Q: How does a binder grip a helical surface where small and greasy side chains lie among polar and charged ones? That is the problem posed by this DUF1844 domain-containing protein from Actinomycetes.

The target: MAQEPHSTSATRDLMRLSAVEILGAHATDLMTAAAVKLGLFENTEEEQDLAEARILIEALAGLINAAAPQLGHHHAAPLRDGLSTLQKAFREAQEIPDPPGEGPGEGQSRRR

The starting minibinder: SIDEEIKSLLRSPDGLFFLIVYLPRLFRKGKGKGKDAIEKAKEYILAFLEIQPPSKYDSLLFFLSIFAAQNPNFKELVEFAKEEIKKR

This is the structural model for those sequences.
């Protein structure tokens, strides 16, 4: 059984978390914040703010791209699915959709 | 109702995403603390497990564990989900 005595202090929660846990937590916070700014929750529909949503979705995409090699496919896949859901919702909320490949987080087209 | 609308989203192909973003909201400061929030969270986890394929169960447990590291209310939900998965 592996033992993890990396931190003896209970004063900071981050000192007890693995990098995977920290990255997962931040990704889910970004997903939730973006969902709020898109008005996807019933009590946030009047507070839709696409400029804010774009910023959060772009940041989420960057986080996922940086973290995916370390998270592994198993943990990265649901994050990518969530990003895709947010990108779709963003496009559906726009009066005039961005050109293909130019939406938030779509600048990841550095792939061939 | 709002509750049935959320359960409908949990049954969709994006069900894991909606579960991830809705569960923490049940424990926001104010109403929904304690017993009521935990029972509602269990209802959503059950609705998810009823429909979604087993291939999503590890991801469910991963995100519940992420939440439990940040918020002790989720520790009970991790155990609940593990037990429900065993029944399947």
């Amino acid at each position: 059984m592996a033992q993890e005595p990396h931190s003896t202090s209970a004063t900071r929660d981050l000192m007890r978390l693995s990098a995977v846990e920290i990255l997962g937590a931040h990704a889910t916070d970004l997903m939730t914040a973006a969902a709020v700014k898109l008005g996807l929750f019933e009590n946030t529909e009047e507070e839709q703010d696409l400029a804010e949503a774009r910023i959060l979705i772009e940041a989420l995409a960057g986080l996922i791209n940086a973290a995916a090699p370390q998270l592994g496919h198993h943990h990265a896949a649901p994050l990518r699915d969530g990003l895709s859901t947010l990108q779709k919702a963003f496009r559906e909320a726009q009066e005039i959709p961005d050109p293909p490949g130019e939406g938030p987080g779509e600048g990841q087209s550095r792939r061939r | 109702s709002i509750d049935e609308e959320i359960k409908s989203l949990l049954r969709s192909p994006d069900g894991l995403f909606f579960l991830i973003v809705y569960l923490p909201r049940l424990f926001r400061k104010g109403k929904g603390k304690g017993k009521d929030a935990i029972e509602k969270a269990k209802e959503y986890i059950l609705a998810f497990l009823e429909i979604q394929p087993p291939s999503k169960y590890d991801s469910l447990l991963f995100f519940l564990s992420i939440f439990a590291a940040q918020n002790p209310n989720f520790k009970e939900l991790v155990e609940f989900a593990k037990e429900e998965i065993k029944k399947r």

A: It has to cover the nonpolar patches without stranding polar groups away from water or a partner. All structures and binding outcomes here are computed, not measured.

Q: Binder Val21, in helix 2, rests against target Met31, Thr32 and Phe41. Is binding preserved, improved or reduced by Val21→Ala?

A: Reduced, in the prediction. Ala21 makes a backbone hydrogen bond to Thr32 but loses valine's packing. Although binder Arg25 gains contact with target Val36, the missing methyl groups probably matter more.

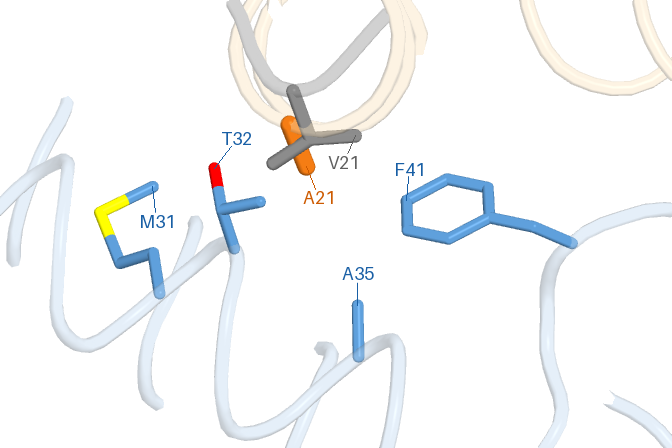
Val21→Ala near target Met31, Thr32 and Phe41, with the old side chain gray, the new one orange and target residues blue. Here and below, any dashes link polar atoms that lie close in one sampled model; a bond that most other predictions lack is treated as absent in the text.

Q: Binder Phe18, also in helix 2, has no consistent target contact. What does Phe18→Met do?

A: Predicted binding suffers greatly, and the binder cannot be placed with confidence. Interface contacts don't explain this; the ring may support the binder's own fold.

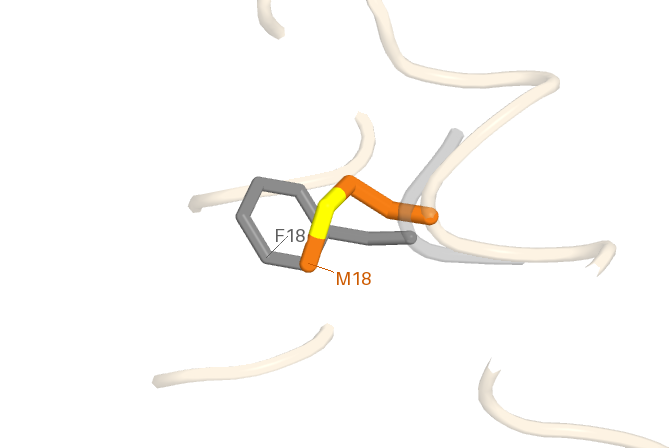
Phe18→Met, with no target residue near enough to draw.

Q: Binder Phe17 lies against target Met31, Gly82, Thr85 and Leu86, and binder Tyr22 against target Phe41. Should I worry about Phe17→Leu/Tyr22→Asp?

A: Yes, binding is predicted to worsen, with no reliable pose. Leucine offers less surface, and aspartate puts charge beside a nonpolar ring. Either could be responsible.

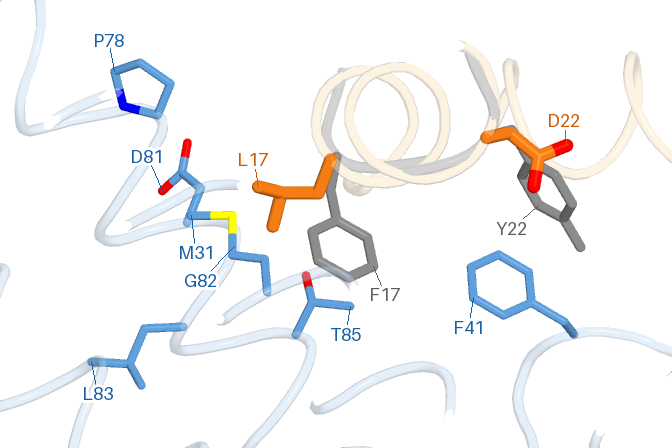
Phe17→Leu/Tyr22→Asp overlaid on the earlier pose, near target Met31, Phe41, Gly82 and Thr85.

Q: Ile66, in binder helix 4, sits on target Gly24 and Ala25. Does Ile66→Tyr enhance affinity over the incumbent, the best design so far?

A: No, predicted affinity is diminished and the placement is uncertain. Such small target residues let a helix approach closely, perhaps leaving too little room for tyrosine.

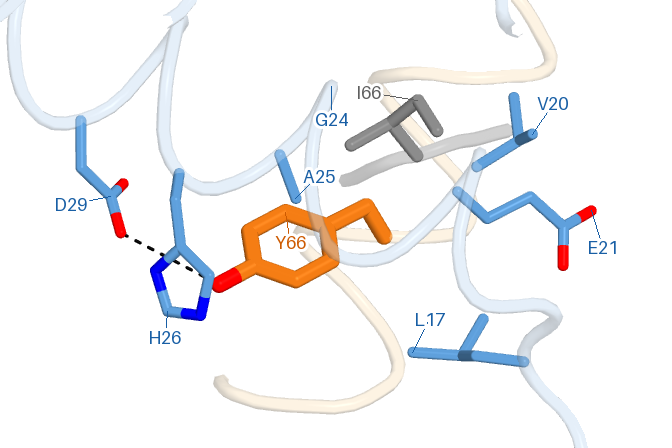
Ile66→Tyr beside target Glu21, Gly24 and Ala25.

Q: Asp14, in a binder loop, touches and hydrogen-bonds to target Thr85, while Leu16 in helix 2 only grazes target Pro78. Does Asp14→Pro/Leu16→Ile gain or lose affinity?

A: It loses a great deal of predicted affinity, and no dependable pose emerges. Proline cannot replace the carboxylate's hydrogen bond, and isoleucine suits a helix less well than leucine, but their effects can't be separated.

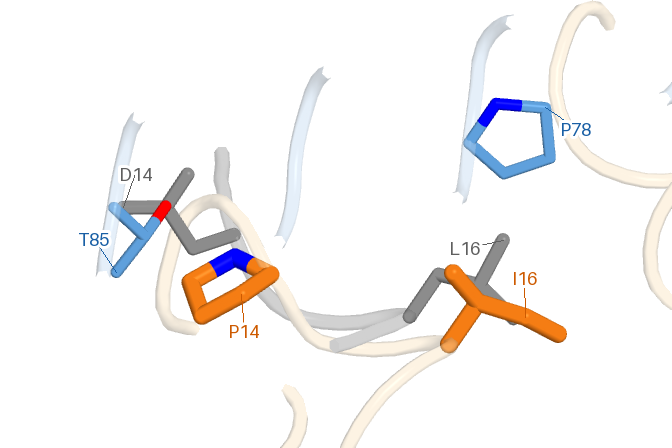
Asp14→Pro/Leu16→Ile near target Pro78 and Thr85.

Q: Asp58, in binder helix 4, just brushes target His74. How does binding respond to Asp58→Gly?

A: It is about the same in the prediction. Gly58 makes no lasting contact, suggesting that the aspartate contributes little. The starting design remains the incumbent.

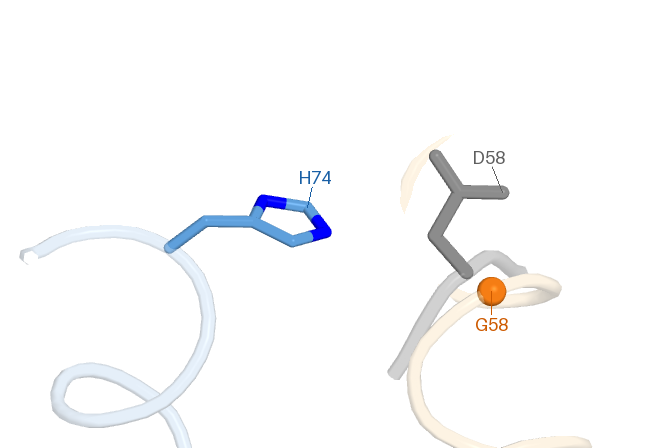
Asp58→Gly near target His74.

Q: Binder Phe17 and Val21 both touch target Met31, from the Leu86 and Phe41 sides respectively. What is the effect of Phe17→Met/Val21→Ala?

A: Unfavourable: modelled binding falls and the pose is in doubt. Ala21 is a setback by itself, and methionine evidently doesn't rescue it.

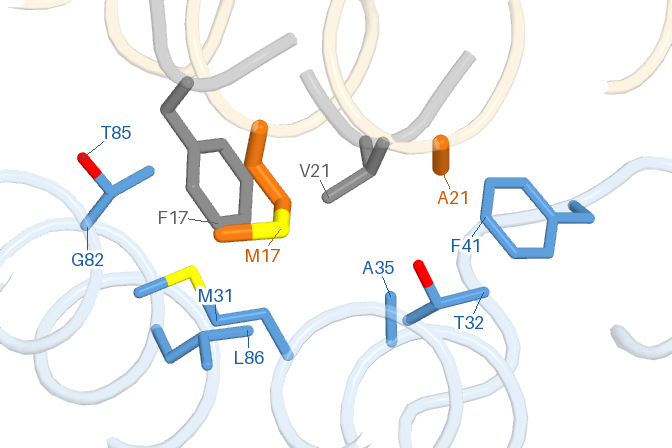
Phe17→Met/Val21→Ala among target Met31, Thr32, Phe41 and Leu86.

Q: Is Phe17→Met alone a concern, at that patch of target Met31, Gly82, Thr85 and Leu86?

A: Yes, weaker binding is predicted, again without a trustworthy pose. Being nonpolar seems insufficient here. A flat, rigid ring probably covers the space over Gly82 better than a flexible chain.

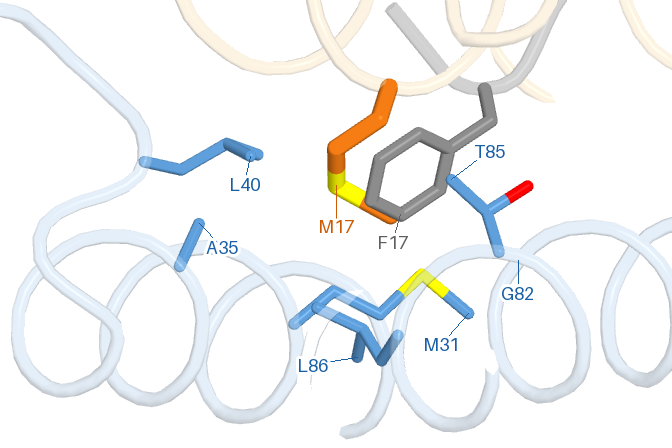
Phe17→Met facing target Met31, Gly82, Thr85 and Leu86.

Q: In helix 4, binder Phe62 contacts target Val20 and His75, and binder Phe67 contacts target Thr28. Does Phe62→Thr/Phe67→Leu bind more tightly than the incumbent?

A: No, far more weakly by prediction, and its position on the target is unresolved. Replacing both rings with smaller groups likely strips away buried surface, though neither change can be singled out.

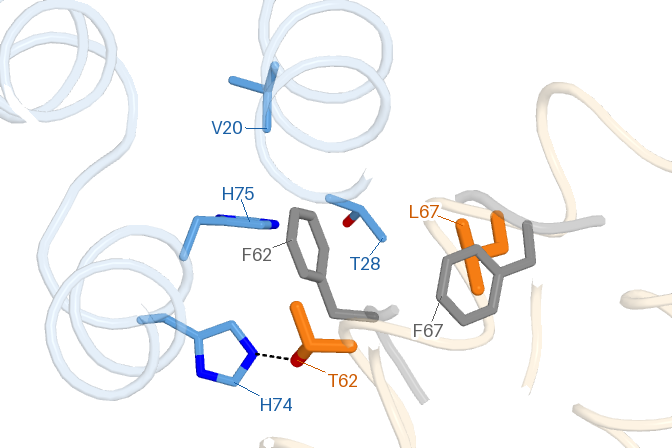
Phe62→Thr/Phe67→Leu near target Val20, Thr28 and His75.

Q: Binder Val21 nestles among target Met31, Thr32 and Phe41; binder Arg25, a turn away, leans on Phe41 and hydrogen-bonds to target Asn43. Is Val21→Leu/Arg25→Ile a gain or a loss?

A: A predicted loss, with no convincing pose. Leucine may crowd a space that fits valine, or isoleucine may lack arginine's reach and hydrogen bonding.

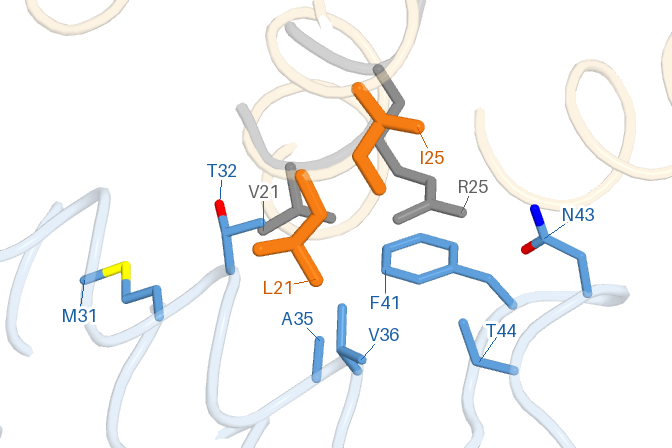
Val21→Leu/Arg25→Ile near target Met31, Thr32, Phe41 and Asn43.

Q: Ser8, in binder helix 1, has no regular target contact, while binder Phe62 meets target Val20 and His75. Where does Ser8→Lys/Phe62→Trp leave binding?

A: Improved, in the prediction, so this variant becomes the incumbent and both changes carry forward. Trp62 keeps those contacts and adds target Leu71 and Leu79, while Lys8 stays out of the interface. The larger ring is a plausible cause, though neither change is tested alone.

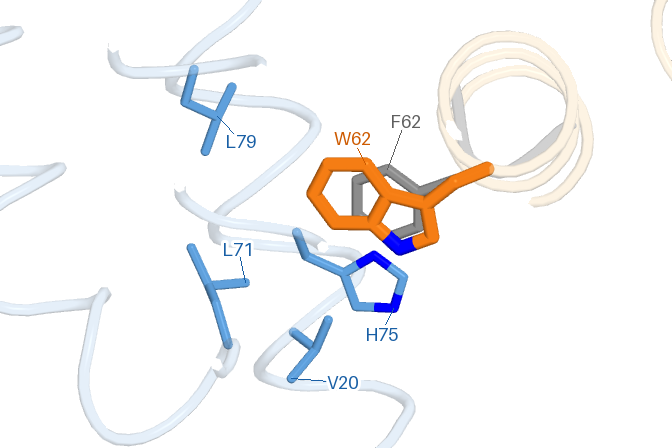
Phe62→Trp among target Val20, Leu71, His75 and Leu79.

Q: Binder Trp62 now spans target Val20, Leu71, His75 and Leu79, and binder Phe17 still covers the patch by target Gly82. Characterise Phe17→Met/Trp62→Val.

A: Very unfavourable for predicted binding, with no secure placement. Met17 alone is already a liability in the starting design, and valine is presumably too short to stand in for tryptophan.

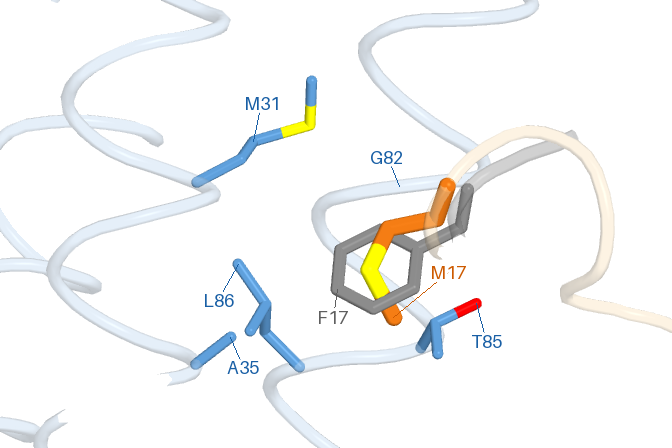
Phe17→Met overlaid on the earlier pose, near target Met31, Gly82 and Leu86.

Q: Phe63, in binder helix 4, presses against target Thr28, Pro78 and Leu79. Should I worry about Phe63→Lys?

A: Yes, binding is predicted to worsen sharply, and the pose becomes unreliable. Lysine's charge would likely be shielded from water with no acidic partner.

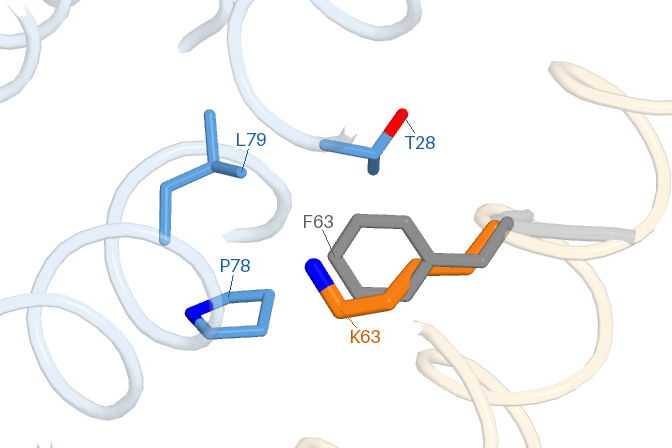
Phe63→Lys overlaid on the earlier pose, by target Thr28, Pro78 and Leu79.

Q: Does the opposite charge against those same three target residues, Phe63→Glu, enhance affinity over the incumbent?

A: No, predicted affinity is greatly diminished, and this pose is doubtful too. With both charges faring badly, the patch appears to need nonpolar cover.

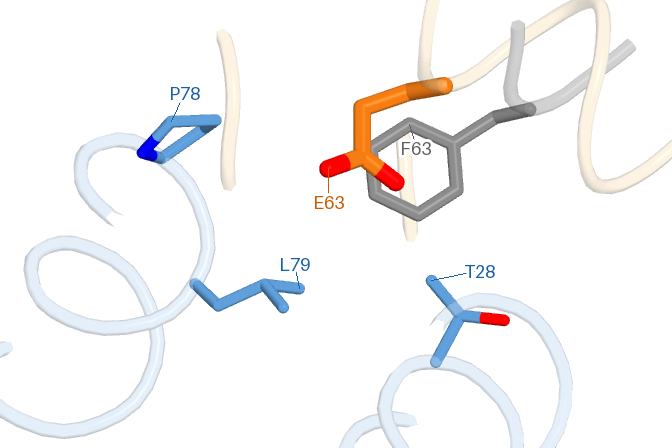
Phe63→Glu by target Thr28, Pro78 and Leu79.

Q: In the incumbent, binder Arg25 lies along target Thr32 and Phe41, and binder Trp62 reaches target Val20, Leu71, His75 and Leu79. Does Arg25→Tyr/Trp62→Ile gain or lose affinity?

A: It loses heavily in the prediction. Tyr25 keeps Phe41 and trades Thr32 for Val36. Ile62 touches only His74 and His75, giving up the target's valine and both leucines. That lost packing is a likely cause, but tyrosine may contribute.

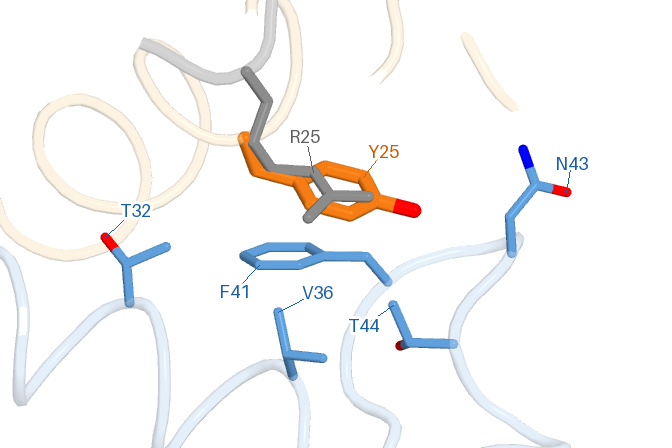
Arg25→Tyr near target Thr32, Val36 and Phe41.

Q: Pro24 sits within binder helix 2 and has no persistent target contact. Is binding preserved, improved or reduced by Pro24→Asn?

A: Greatly improved, by prediction, and this variant takes over as incumbent. Asn24 fits against target Thr28 and Thr32 and hydrogen-bonds to target Asp29 and Thr32. Its amide seems well matched to this polar strip, and removing proline may also steady the helix. Elsewhere, binder Glu5 gains contact with target Phe41 and the backbone of Glu42, while binder Ile2 leaves Glu42 and binder Phe63 leaves Thr28.

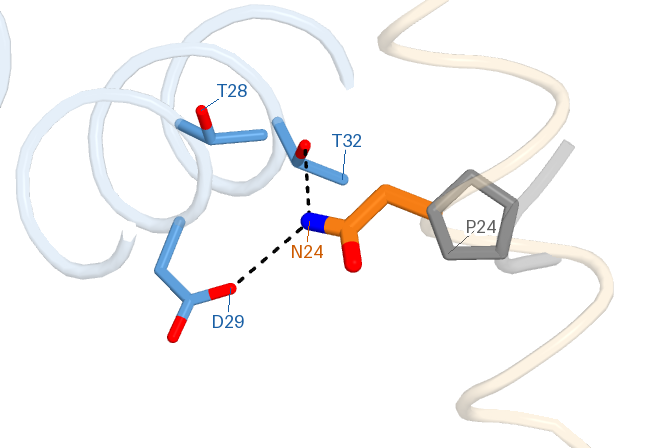
Pro24→Asn beside target Thr28, Asp29 and Thr32.

Q: Lys31, in a binder loop, makes no sustained target contact. What is the effect of Lys31→Gly?

A: Neutral: predicted binding is essentially unaltered. Gly31 only skims target Thr8, so this position seems peripheral. The incumbent keeps its lysine.

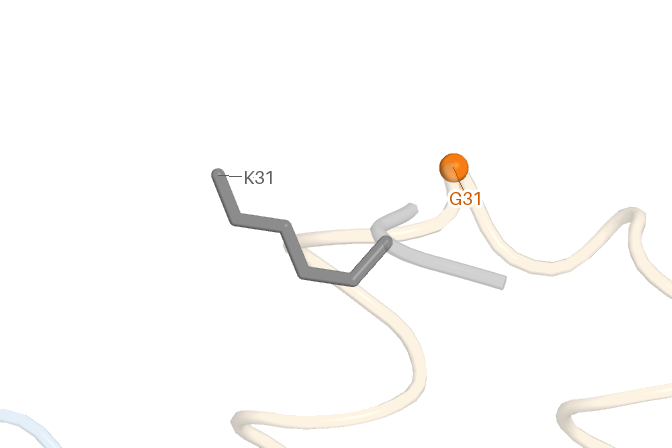
Lys31→Gly, with the old binder overlaid on the new pose and no target residue near enough to draw.

Q: Glu5, in binder helix 1, touches target Phe41 and Glu42 and hydrogen-bonds to the latter's backbone, despite the like charges. Binder Trp62 now contacts target Gly24, His75 and Leu79, hydrogen-bonding to His75. Should Glu5→Lys/Trp62→Arg worry me?

A: Yes, much weaker binding is predicted. Lys5 forms a salt bridge with target Glu45 but drops the old contacts, and Arg62 retains only packing against His75. Binder Leu9, Arg25 and Ser59 also lose their respective contacts with target Phe41, Thr32 and Pro78. The salt bridge apparently cannot repay these losses, though the blame can't be assigned to one change.

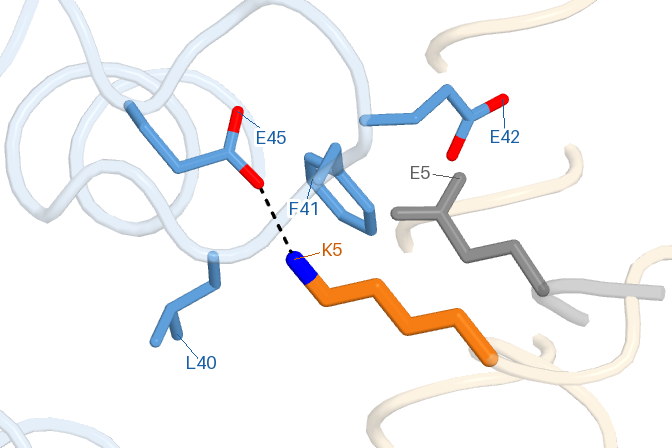
Glu5→Lys near target Phe41, Glu42 and Glu45.

Q: Which design comes out best overall?

A: The one carrying Ser8→Lys/Pro24→Asn/Phe62→Trp. It is predicted to bind far better than the start, and its interface is modelled with confidence.

Its sequence: SIDEEIKKLLRSPDGLFFLIVYLNRLFRKGKGKGKDAIEKAKEYILAFLEIQPPSKYDSLLWFLSIFAAQNPNFKELVEFAKEEIKKR

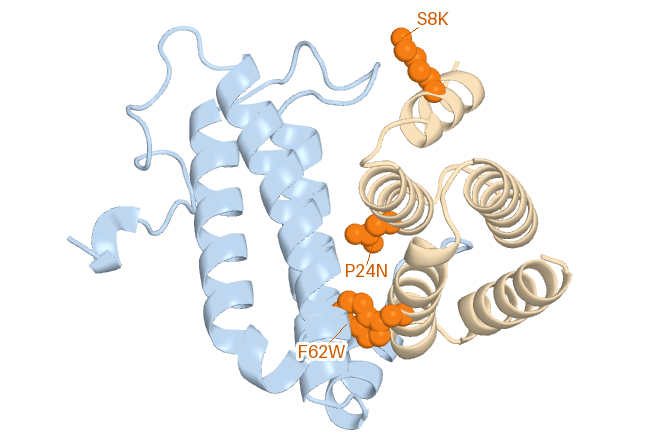
The final complex, with the target pale blue, the binder pale orange and side chains that differ from the start as orange spheres.

Q: What does this target want from a binder?

A: The predictions favor nonpolar packing from binder helices 2 and 4, with well-placed hydrogen bonds alongside. In helix 2, that means an aromatic Phe17 over target Met31, Gly82 and Leu86, a compact Val21 by target Thr32 and Phe41, and the amide of Asn24 pairing with target Asp29 and Thr32. In the final model, binder Arg28 also forms a salt bridge with Asp29, binder Asp14 hydrogen-bonds to target Thr85, and binder Leu9, Tyr22 and Arg25 surround Phe41, though none of these is tested alone.

In helix 4, the predictions favor a large ring at 62 against target His75 and Leu79, nonpolar Phe63 on target Pro78 and Leu79, and isoleucine over tyrosine at 66, facing target Gly24 and Ala25. Binder positions 31 and 58 appear tolerant.

They argue against charge at 63, shrinking Val21, and methionine at 17 or even at 18, which has no steady target contact. Every variant with a nonaromatic residue at 62 also fares much worse, although each carries a second change.